# Nanobody changes against an Anaeromyxobacter response regulator receiver protein

The target was a response regulator receiver protein from Anaeromyxobacter.

Target sequence: MPLLVSVRDLVFRSKIHAAAERLGVTVRFAPRGARLSDAARELGQGTVIADLSEPGVLDEVRAARQAGLPVRVIGFLGHVEVELAGAARAAGVDEVISRGQFVQRLDGLLTEHAG

Starting nanobody sequence: EVQLLESGGGEVQPGGSLRLSCAASGFTIKDYEMSWYRQAPGKQREWVSTIDFHDIIWYAESVKGRFTISRDNAKNTLYLQMSSLRAEDTAVYYCAAGSFGGDDSSSGDPDGEDYWGQGTLVTVKP

Folding the sequences together gives this model.
Amino acid sequence: MPLLVSVRDLVFRSKIHAAAERLGVTVRFAPRGARLSDAARELGQGTVIADLSEPGVLDEVRAARQAGLPVRVIGFLGHVEVELAGAARAAGVDEVISRGQFVQRLDGLLTEHAG
Amino acid sequence: EVQLLESGGGEVQPGGSLRLSCAASGFTIKDYEMSWYRQAPGKQREWVSTIDFHDIIWYAESVKGRFTISRDNAKNTLYLQMSSLRAEDTAVYYCAAGSFGGDDSSSGDPDGEDYWGQGTLVTVKP
Repeated sequence: MPLLVSVRDLVFRSKIHAAAERLGVTVRFAPRGARLSDAARELGQGTVIADLSEPGVLDEVRAARQAGLPVRVIGFLGHVEVELAGAARAAGVDEVISRGQFVQRLDGLLTEHAG
Repeated sequence: EVQLLESGGGEVQPGGSLRLSCAASGFTIKDYEMSWYRQAPGKQREWVSTIDFHDIIWYAESVKGRFTISRDNAKNTLYLQMSSLRAEDTAVYYCAAGSFGGDDSSSGDPDGEDYWGQGTLVTVKP
């Protein structure tokens, strides 16, 4: 199943890329300027990793849901963003985890969701 | 000195075609995510298309099927072939180059791009 990374943070993009190369898995990176909903439409089906701290990202998740895109969305956020976690689930994010959990689970997420 | 220089803009009738070029100097476009953006009067700049350093190509939904991004690494030039142009495509089109990642997430640019061109105006008549 394809895995799309929709993350603009340069350090996180580098970390995910390095992990994917080390593990020998294929990951697609949405261009940093691209809307999540446009990139998810190109994916078709699969898993999207999203940085929930990005402006407008929840609106993009809602757009993907309104379009009926068959994607699983795993979003990460900072540990003090409790209200954002609730909003993210309401927008249709399937799994909300902390940035620390994301880093700890990165290799597992890549091997589980990337083809 | 890094420069991106767009050209090929102009006036065109609805349904017409234009080809934009972006000549790069001071760096090698093969090593960057190369993108086109546009900004219509009174609107925020919006992303249009990207070709990455693995030649994976992405389009905004609004231009998909009508625009084609490509590059010529030997000429260090990025292209945007635009066809079936509509009034809503009227905008200043910008070429941009961005690094894939980094050791530092800081950037003064809202879209995270390292370099921008000056832009070229495309006007599609009503």

The site comprised a helical stretch from Leu10 to His17, a loop containing Phe29, Pro31 and Arg32, another helical stretch from Asp38 to Glu42, and the strand residue Leu4. Residues are numbered sequentially along each chain, not by an antibody scheme. All structures and binding outcomes here were computed, and none was measured. Each candidate was made from, and compared with, the incumbent, meaning the best design up to that point.

1. G102R+S105T. In the binder's CDR3, the Gly102 backbone hydrogen-bonded to target Ser14 and to the backbone of target Leu10, while Ser105 grazed target Asp9, Leu10 and Val11. The candidate was expected to bind about as well as the incumbent and was not kept. Arg102 retained the hydrogen bonds, and Thr105 had no steady contact. Because those bonds used the binder's main chain, they probably did not require glycine.

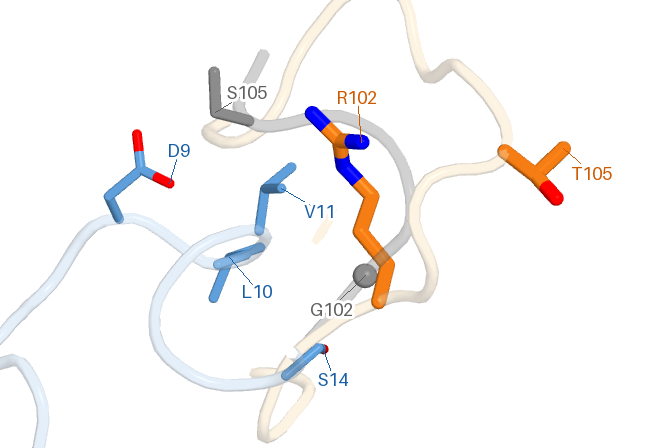
G102R+S105T is shown with target Asp9, Leu10, Val11 and Ser14, with old side chains in gray, new ones in orange and target residues in blue. In every panel, a dashed line is a polar contact in that particular model; the text counts only contacts that most of the models share.

2. T50G+W58Y. In CDR2, Thr50 rested on target Pro31, and Trp58 lay across target Leu4, Phe29, Ala30, Pro31, Ala39 and Glu42. This pair was expected to give a far weaker binder and was dropped. No reliable bound structure emerged. Both changes shrank side chains around the target proline, so lost packing was a plausible cause, although their shares could not be separated.

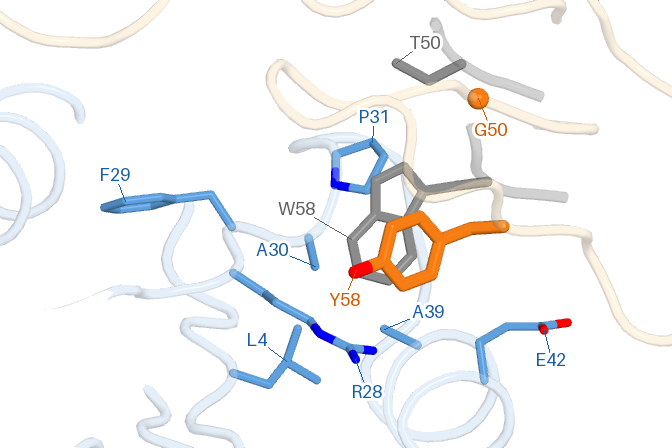
T50G+W58Y is shown beside target Leu4, Phe29, Pro31 and Glu42.

3. W58I+D111Y. Binder Trp58 covered the patch around target Pro31, whereas Asp111 in CDR3 only brushed target Arg32. A far weaker binder was expected, and the complex could not be modelled with confidence. Isoleucine is hydrophobic but lacks tryptophan's broad, flat face and may have left the patch poorly covered. Removing an acid near the target arginine could also have contributed.

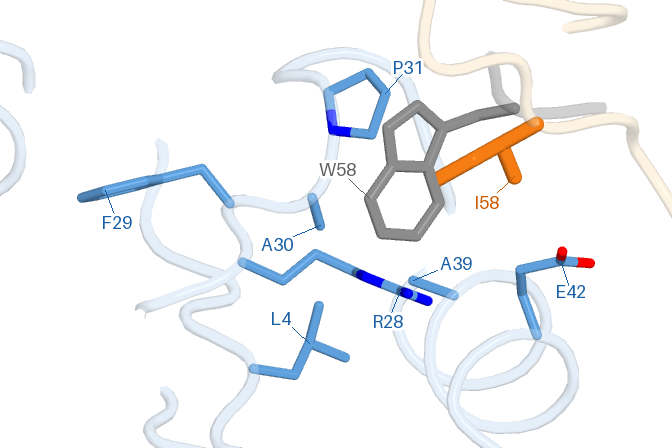
W58I is shown with target Leu4, Phe29, Pro31 and Ala39.

4. G101Y+D104Q. Both CDR3 residues made only light contact, Gly101 with target Leu10 and Ser14, and Asp104 with target Leu10 and Val11. Expected binding was essentially unchanged, and the incumbent stayed. Tyr101 packed against target His17 and hydrogen-bonded to it, while Gln104 grazed target Leu10. Binder Gly102, however, lost its bonds to target Leu10 and Ser14, so the gain and the loss may have cancelled.

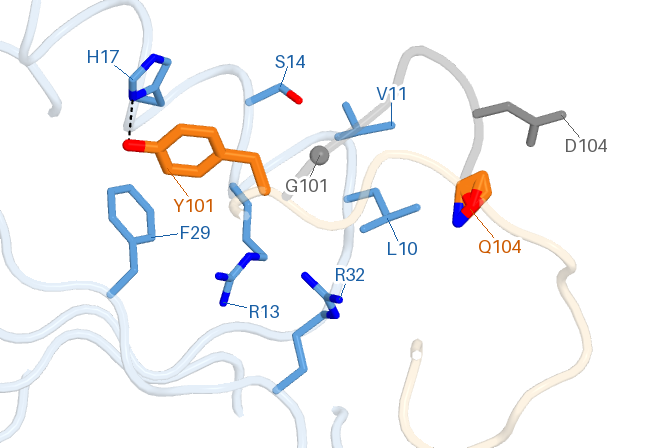
G101Y+D104Q appears with target Leu10, Val11, Ser14 and His17.

5. F100Y+D111Y. Phe100 in CDR3 sat against target Arg13, His17 and Phe29, with a backbone hydrogen bond to Arg13. Binder Asp111 lay at the edge of target Arg32. The candidate was expected to be a much weaker binder, and its placement was uncertain. The hydroxyl added at position 100 may have lacked room or a polar partner, but D111Y could also have been responsible.

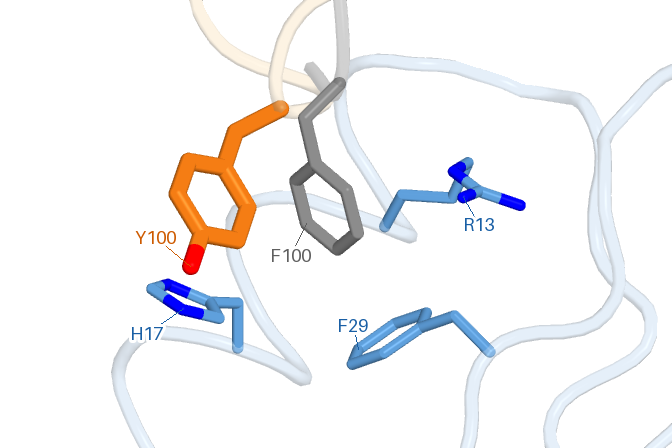
F100Y is shown with target Arg13, His17 and Phe29.

6. F100V+D111W. These changes replaced the same binder residues, the ring against target Arg13, His17 and Phe29 and the acid near target Arg32. The result was expected to be a weaker binder, with no dependable model of its contacts. A short, branched valine probably could not span the surface that phenylalanine had covered. The effect of the bulky Trp111 was not isolated.

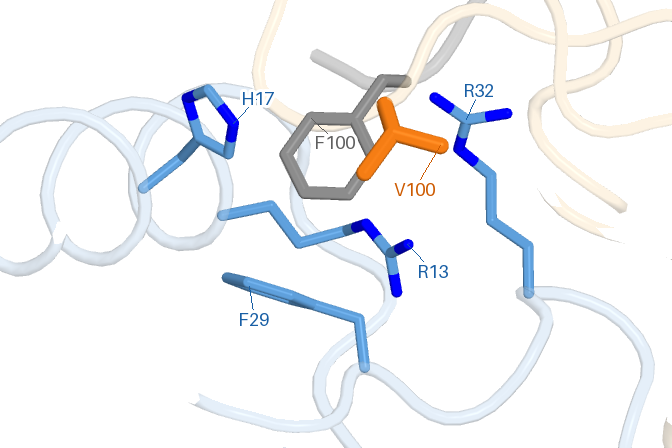
F100V appears beside target Arg13, His17, Phe29 and Arg32.

7. W58Q+D111W. Binder Trp58 bridged target Leu4, the Pro31 loop and the Ala39 helix, while binder Asp111 skimmed target Arg32. The expectation was a far weaker binder, and no convincing bound arrangement was found. Flexible, polar glutamine seemed a poor match for this largely nonpolar patch, though position 111 had again changed alongside it.

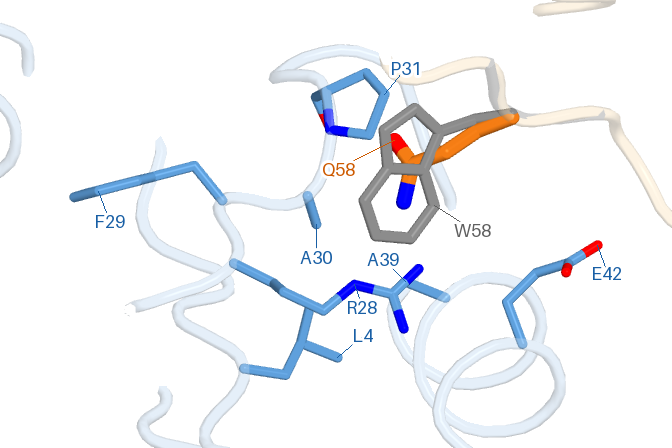
W58Q is laid onto the earlier design's pose, near target Leu4, Phe29, Pro31 and Ala39.

8. Y59F+G101R. Tyr59 in CDR2 lightly touched target Glu42, as Gly101 in CDR3 did target Leu10 and Ser14. This candidate was expected to be a comparable binder and was not carried forward. Phe59 grazed target Asp38 and Glu42, and Arg101 grazed target Ser14. The backbone bonds from binder Phe100 to target Arg13 and from binder Gly102 to target Leu10 disappeared. The contacts did not explain why those losses cost so little.

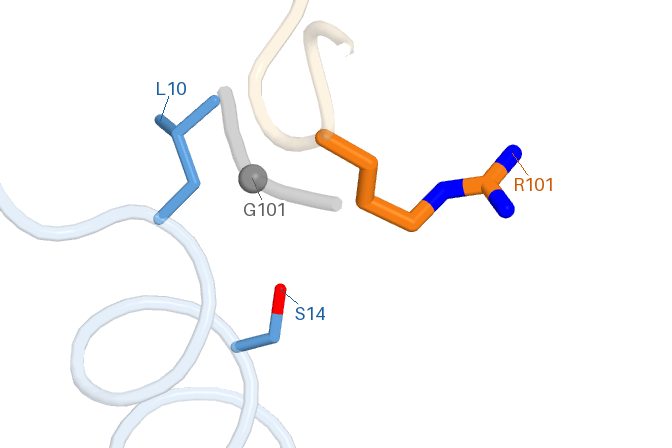
G101R is shown with target Leu10 and Ser14.

9. W58F+F100E. Binder Trp58 lay on the patch around target Pro31, binder Phe100 lay on target Arg13 and His17, and both reached target Phe29. Together the changes were expected to make a far weaker binder, which could not be placed reliably. Glutamate might in principle have paired with target Arg13, but any such benefit was probably outweighed by lost aromatic surface at one or both positions.

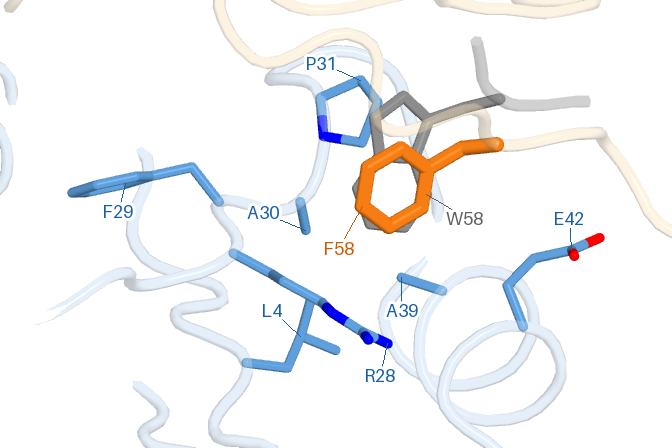
W58F appears with target Leu4, Phe29, Pro31 and Glu42.

10. W58Y. Only the binder tryptophan spanning target Leu4, Phe29 to Pro31, Ala39 and Glu42 was changed. The candidate was expected to be a far weaker binder, and its bound structure was unresolved. Here the effect belonged to position 58 alone, where simply remaining aromatic was not enough. The size and shape of the indole probably mattered, consistent with the candidates carrying isoleucine, glutamine and phenylalanine there.

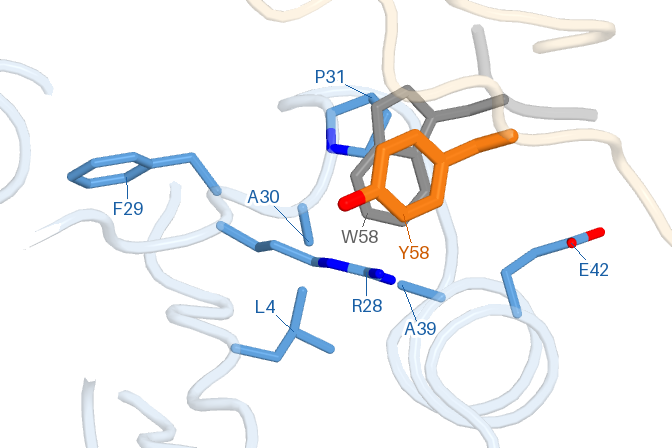
W58Y is shown with target Leu4, Phe29, Pro31, Ala39 and Glu42.

11. G102P+D111N. Binder Gly102 made backbone hydrogen bonds to target Leu10 and Ser14, and binder Asp111 had marginal contact with target Arg32. A weaker binder was expected, and the model gave no trustworthy contacts. Unlike the arginine tolerated earlier, proline has no backbone NH and restricts the chain, so it may have disrupted those bonds. Losing the charge at position 111 was another possible cause.

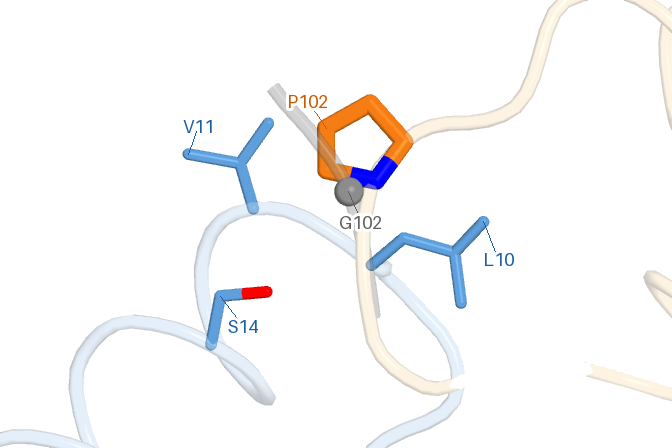
G102P appears beside target Leu10, Val11 and Ser14.

12. D55G. Asp55 in CDR2 had no consistent contact with the target. The candidate was expected to be a stronger binder and became the incumbent, so later candidates carried D55G. Gly55 made no steady contact either, leaving the gain unexplained by the interface. Glycine might have eased the turn leading to binder Trp58, or removing the charge might have helped, but both ideas were conjecture.

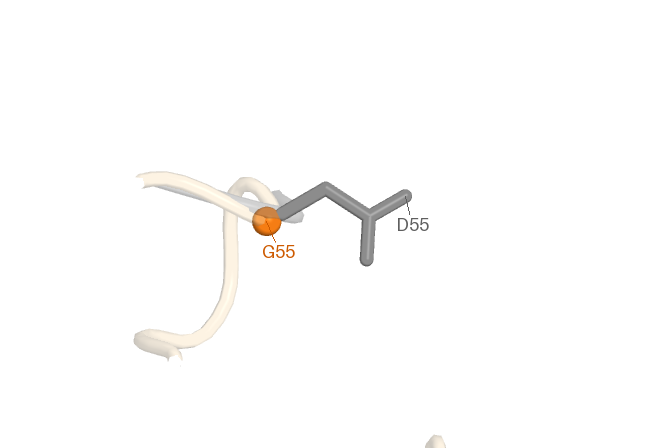
D55G is shown with no target residue close enough to be drawn.

13. S99Y+G102S. Both CDR3 residues took part in backbone hydrogen bonds, Ser99 with target Arg32 and Gly102 with target Leu10 and Ser14. This candidate was expected to be a much weaker binder than the new incumbent and yielded no reliable complex. Since position 102 had accepted arginine, crowding by Tyr99 seemed the likelier cause, although an effect specific to Ser102 could not be excluded.

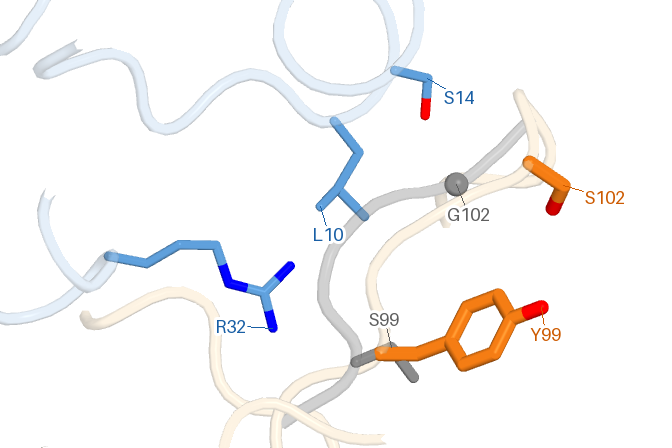
S99Y+G102S is shown with target Leu10, Ser14 and Arg32.

14. H54Q+G112A. His54 in CDR2 had no lasting target contact, and Gly112 in CDR3 made a backbone hydrogen bond to target Arg32. A stronger binder was expected, and both changes joined the incumbent. Gln54 brushed target Val27, and Ala112 kept the bond to Arg32. Elsewhere, binder Phe53 gained packing against target His17 and binder Gly108 gained a backbone bond to target Arg8, while binder Ser99 lost its bond to target Arg32. The benefit may have come from the loops settling differently, and neither change could be credited alone.

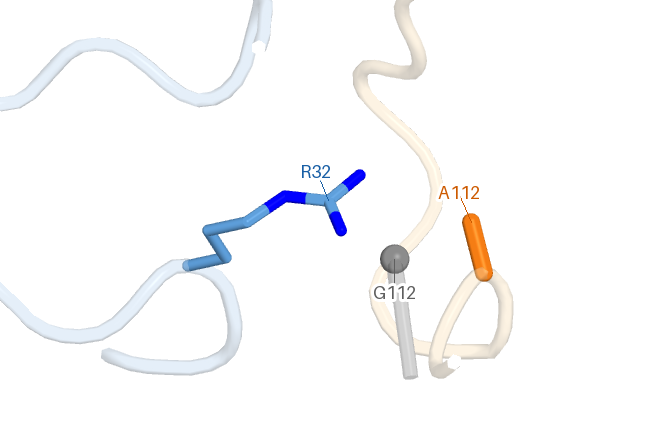
G112A appears with target Arg32.

15. W58Y+F100L. Binder Trp58 covered its usual patch, now including target Arg28, and binder Phe100 still met target Arg13, His17 and Phe29. The pair was expected to produce a far weaker binder, whose position on the target was uncertain. W58Y had caused a large predicted loss by itself and was probably sufficient here, so little could be learned about leucine at position 100.

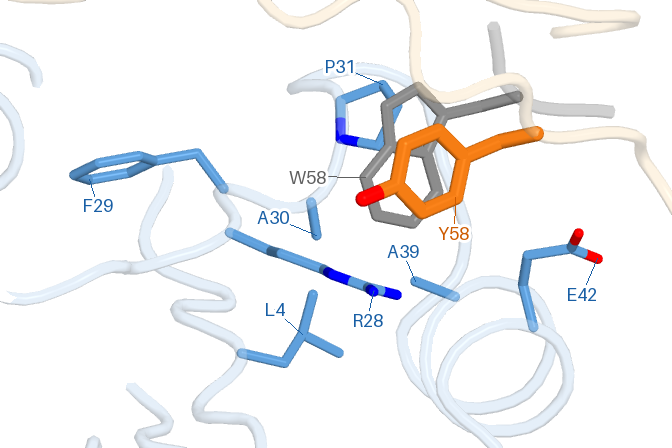
W58Y is shown near target Leu4, Arg28, Phe29 and Pro31.

16. G108R+D109T. In CDR3, Gly108 had a backbone hydrogen bond to target Arg8, and Asp109 made no steady target contact. The candidate was expected to be a stronger binder and replaced the incumbent. Arg108 no longer made the Arg8 bond and only grazed target Asp9, while Thr109 grazed target Arg32. A less negative loop near target Asp9 may have helped, but such light contacts did not establish a cause or show which change mattered.

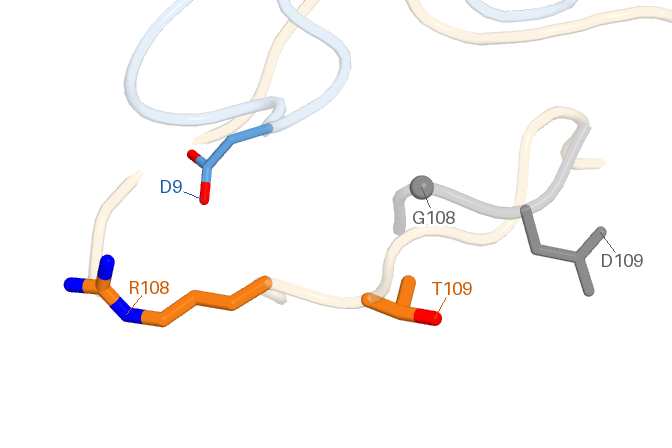
G108R+D109T is shown near target Asp9, with the old binder laid onto the new pose.

17. F53K+S99D. Phe53 in CDR2 rested against target His17 and Phe29, and Ser99 in CDR3 lightly touched target Leu10 and Arg32. A far weaker binder was expected, so the incumbent stood. Lys53 had no steady target contact, Asp99 kept only the light ones, and binder Gly102 lost its backbone bond to target Leu10. Lost aromatic packing, a disturbed CDR3 or both could have accounted for the drop.

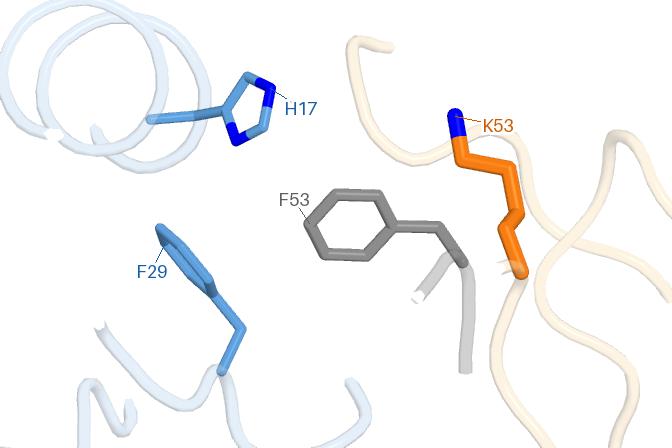
F53K appears with target His17 and Phe29.

The best design overall was candidate 16, which carried H54Q+D55G+G108R+D109T+G112A. It was expected to be a far stronger binder than the starting nanobody, and its interface was modelled with confidence.

Final sequence: EVQLLESGGGEVQPGGSLRLSCAASGFTIKDYEMSWYRQAPGKQREWVSTIDFQGIIWYAESVKGRFTISRDNAKNTLYLQMSSLRAEDTAVYYCAAGSFGGDDSSSRTPDAEDYWGQGTLVTVKP

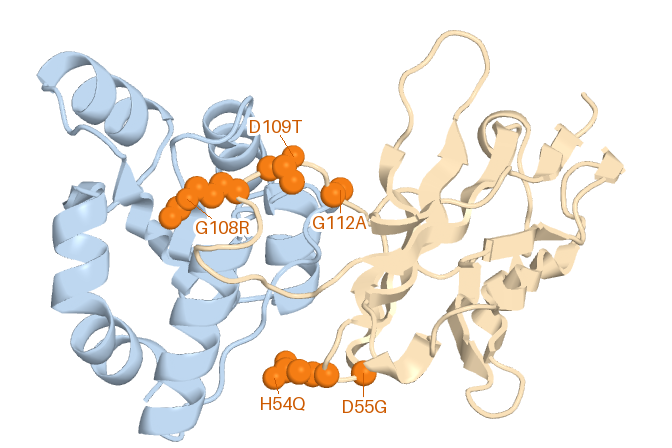
The whole final complex is shown with the target in pale blue, the binder in pale orange and the side chains that differ from the start as orange spheres.

The predictions favored a binder that kept aromatic side chains around target Phe29. The clearest requirement was tryptophan at binder position 58, where even tyrosine alone caused a large loss. Phenylalanine also appeared preferred at binder positions 100 and 53, both against target His17 and Phe29, although these were changed only in pairs. Binder Tyr37, Trp47 and Thr50 completed the packing on the target loop from Pro31 to Ala34.

Around that core, the best model had salt bridges from binder Glu33, Glu61 and Lys64 to target Arg13, Arg41 and Glu42, respectively, though those positions were never varied. Backbone hydrogen bonds linked binder Phe100 to target Arg13, binder Gly102 to target Leu10 and Ser14, and binder Asp111 and Ala112 to target Arg32.

The favored changes lay at the margins of the interface: glycine at binder position 55, Gln54 together with Ala112, and Arg108 together with Thr109. The predictions argued against replacing the binder's aromatic core and, less certainly, against proline at position 102 or a bulky or acidic residue at position 99. Every candidate that replaced binder Asp111 also fared worse, but each carried another suspect change, so keeping that aspartate was a precaution rather than a demonstrated need.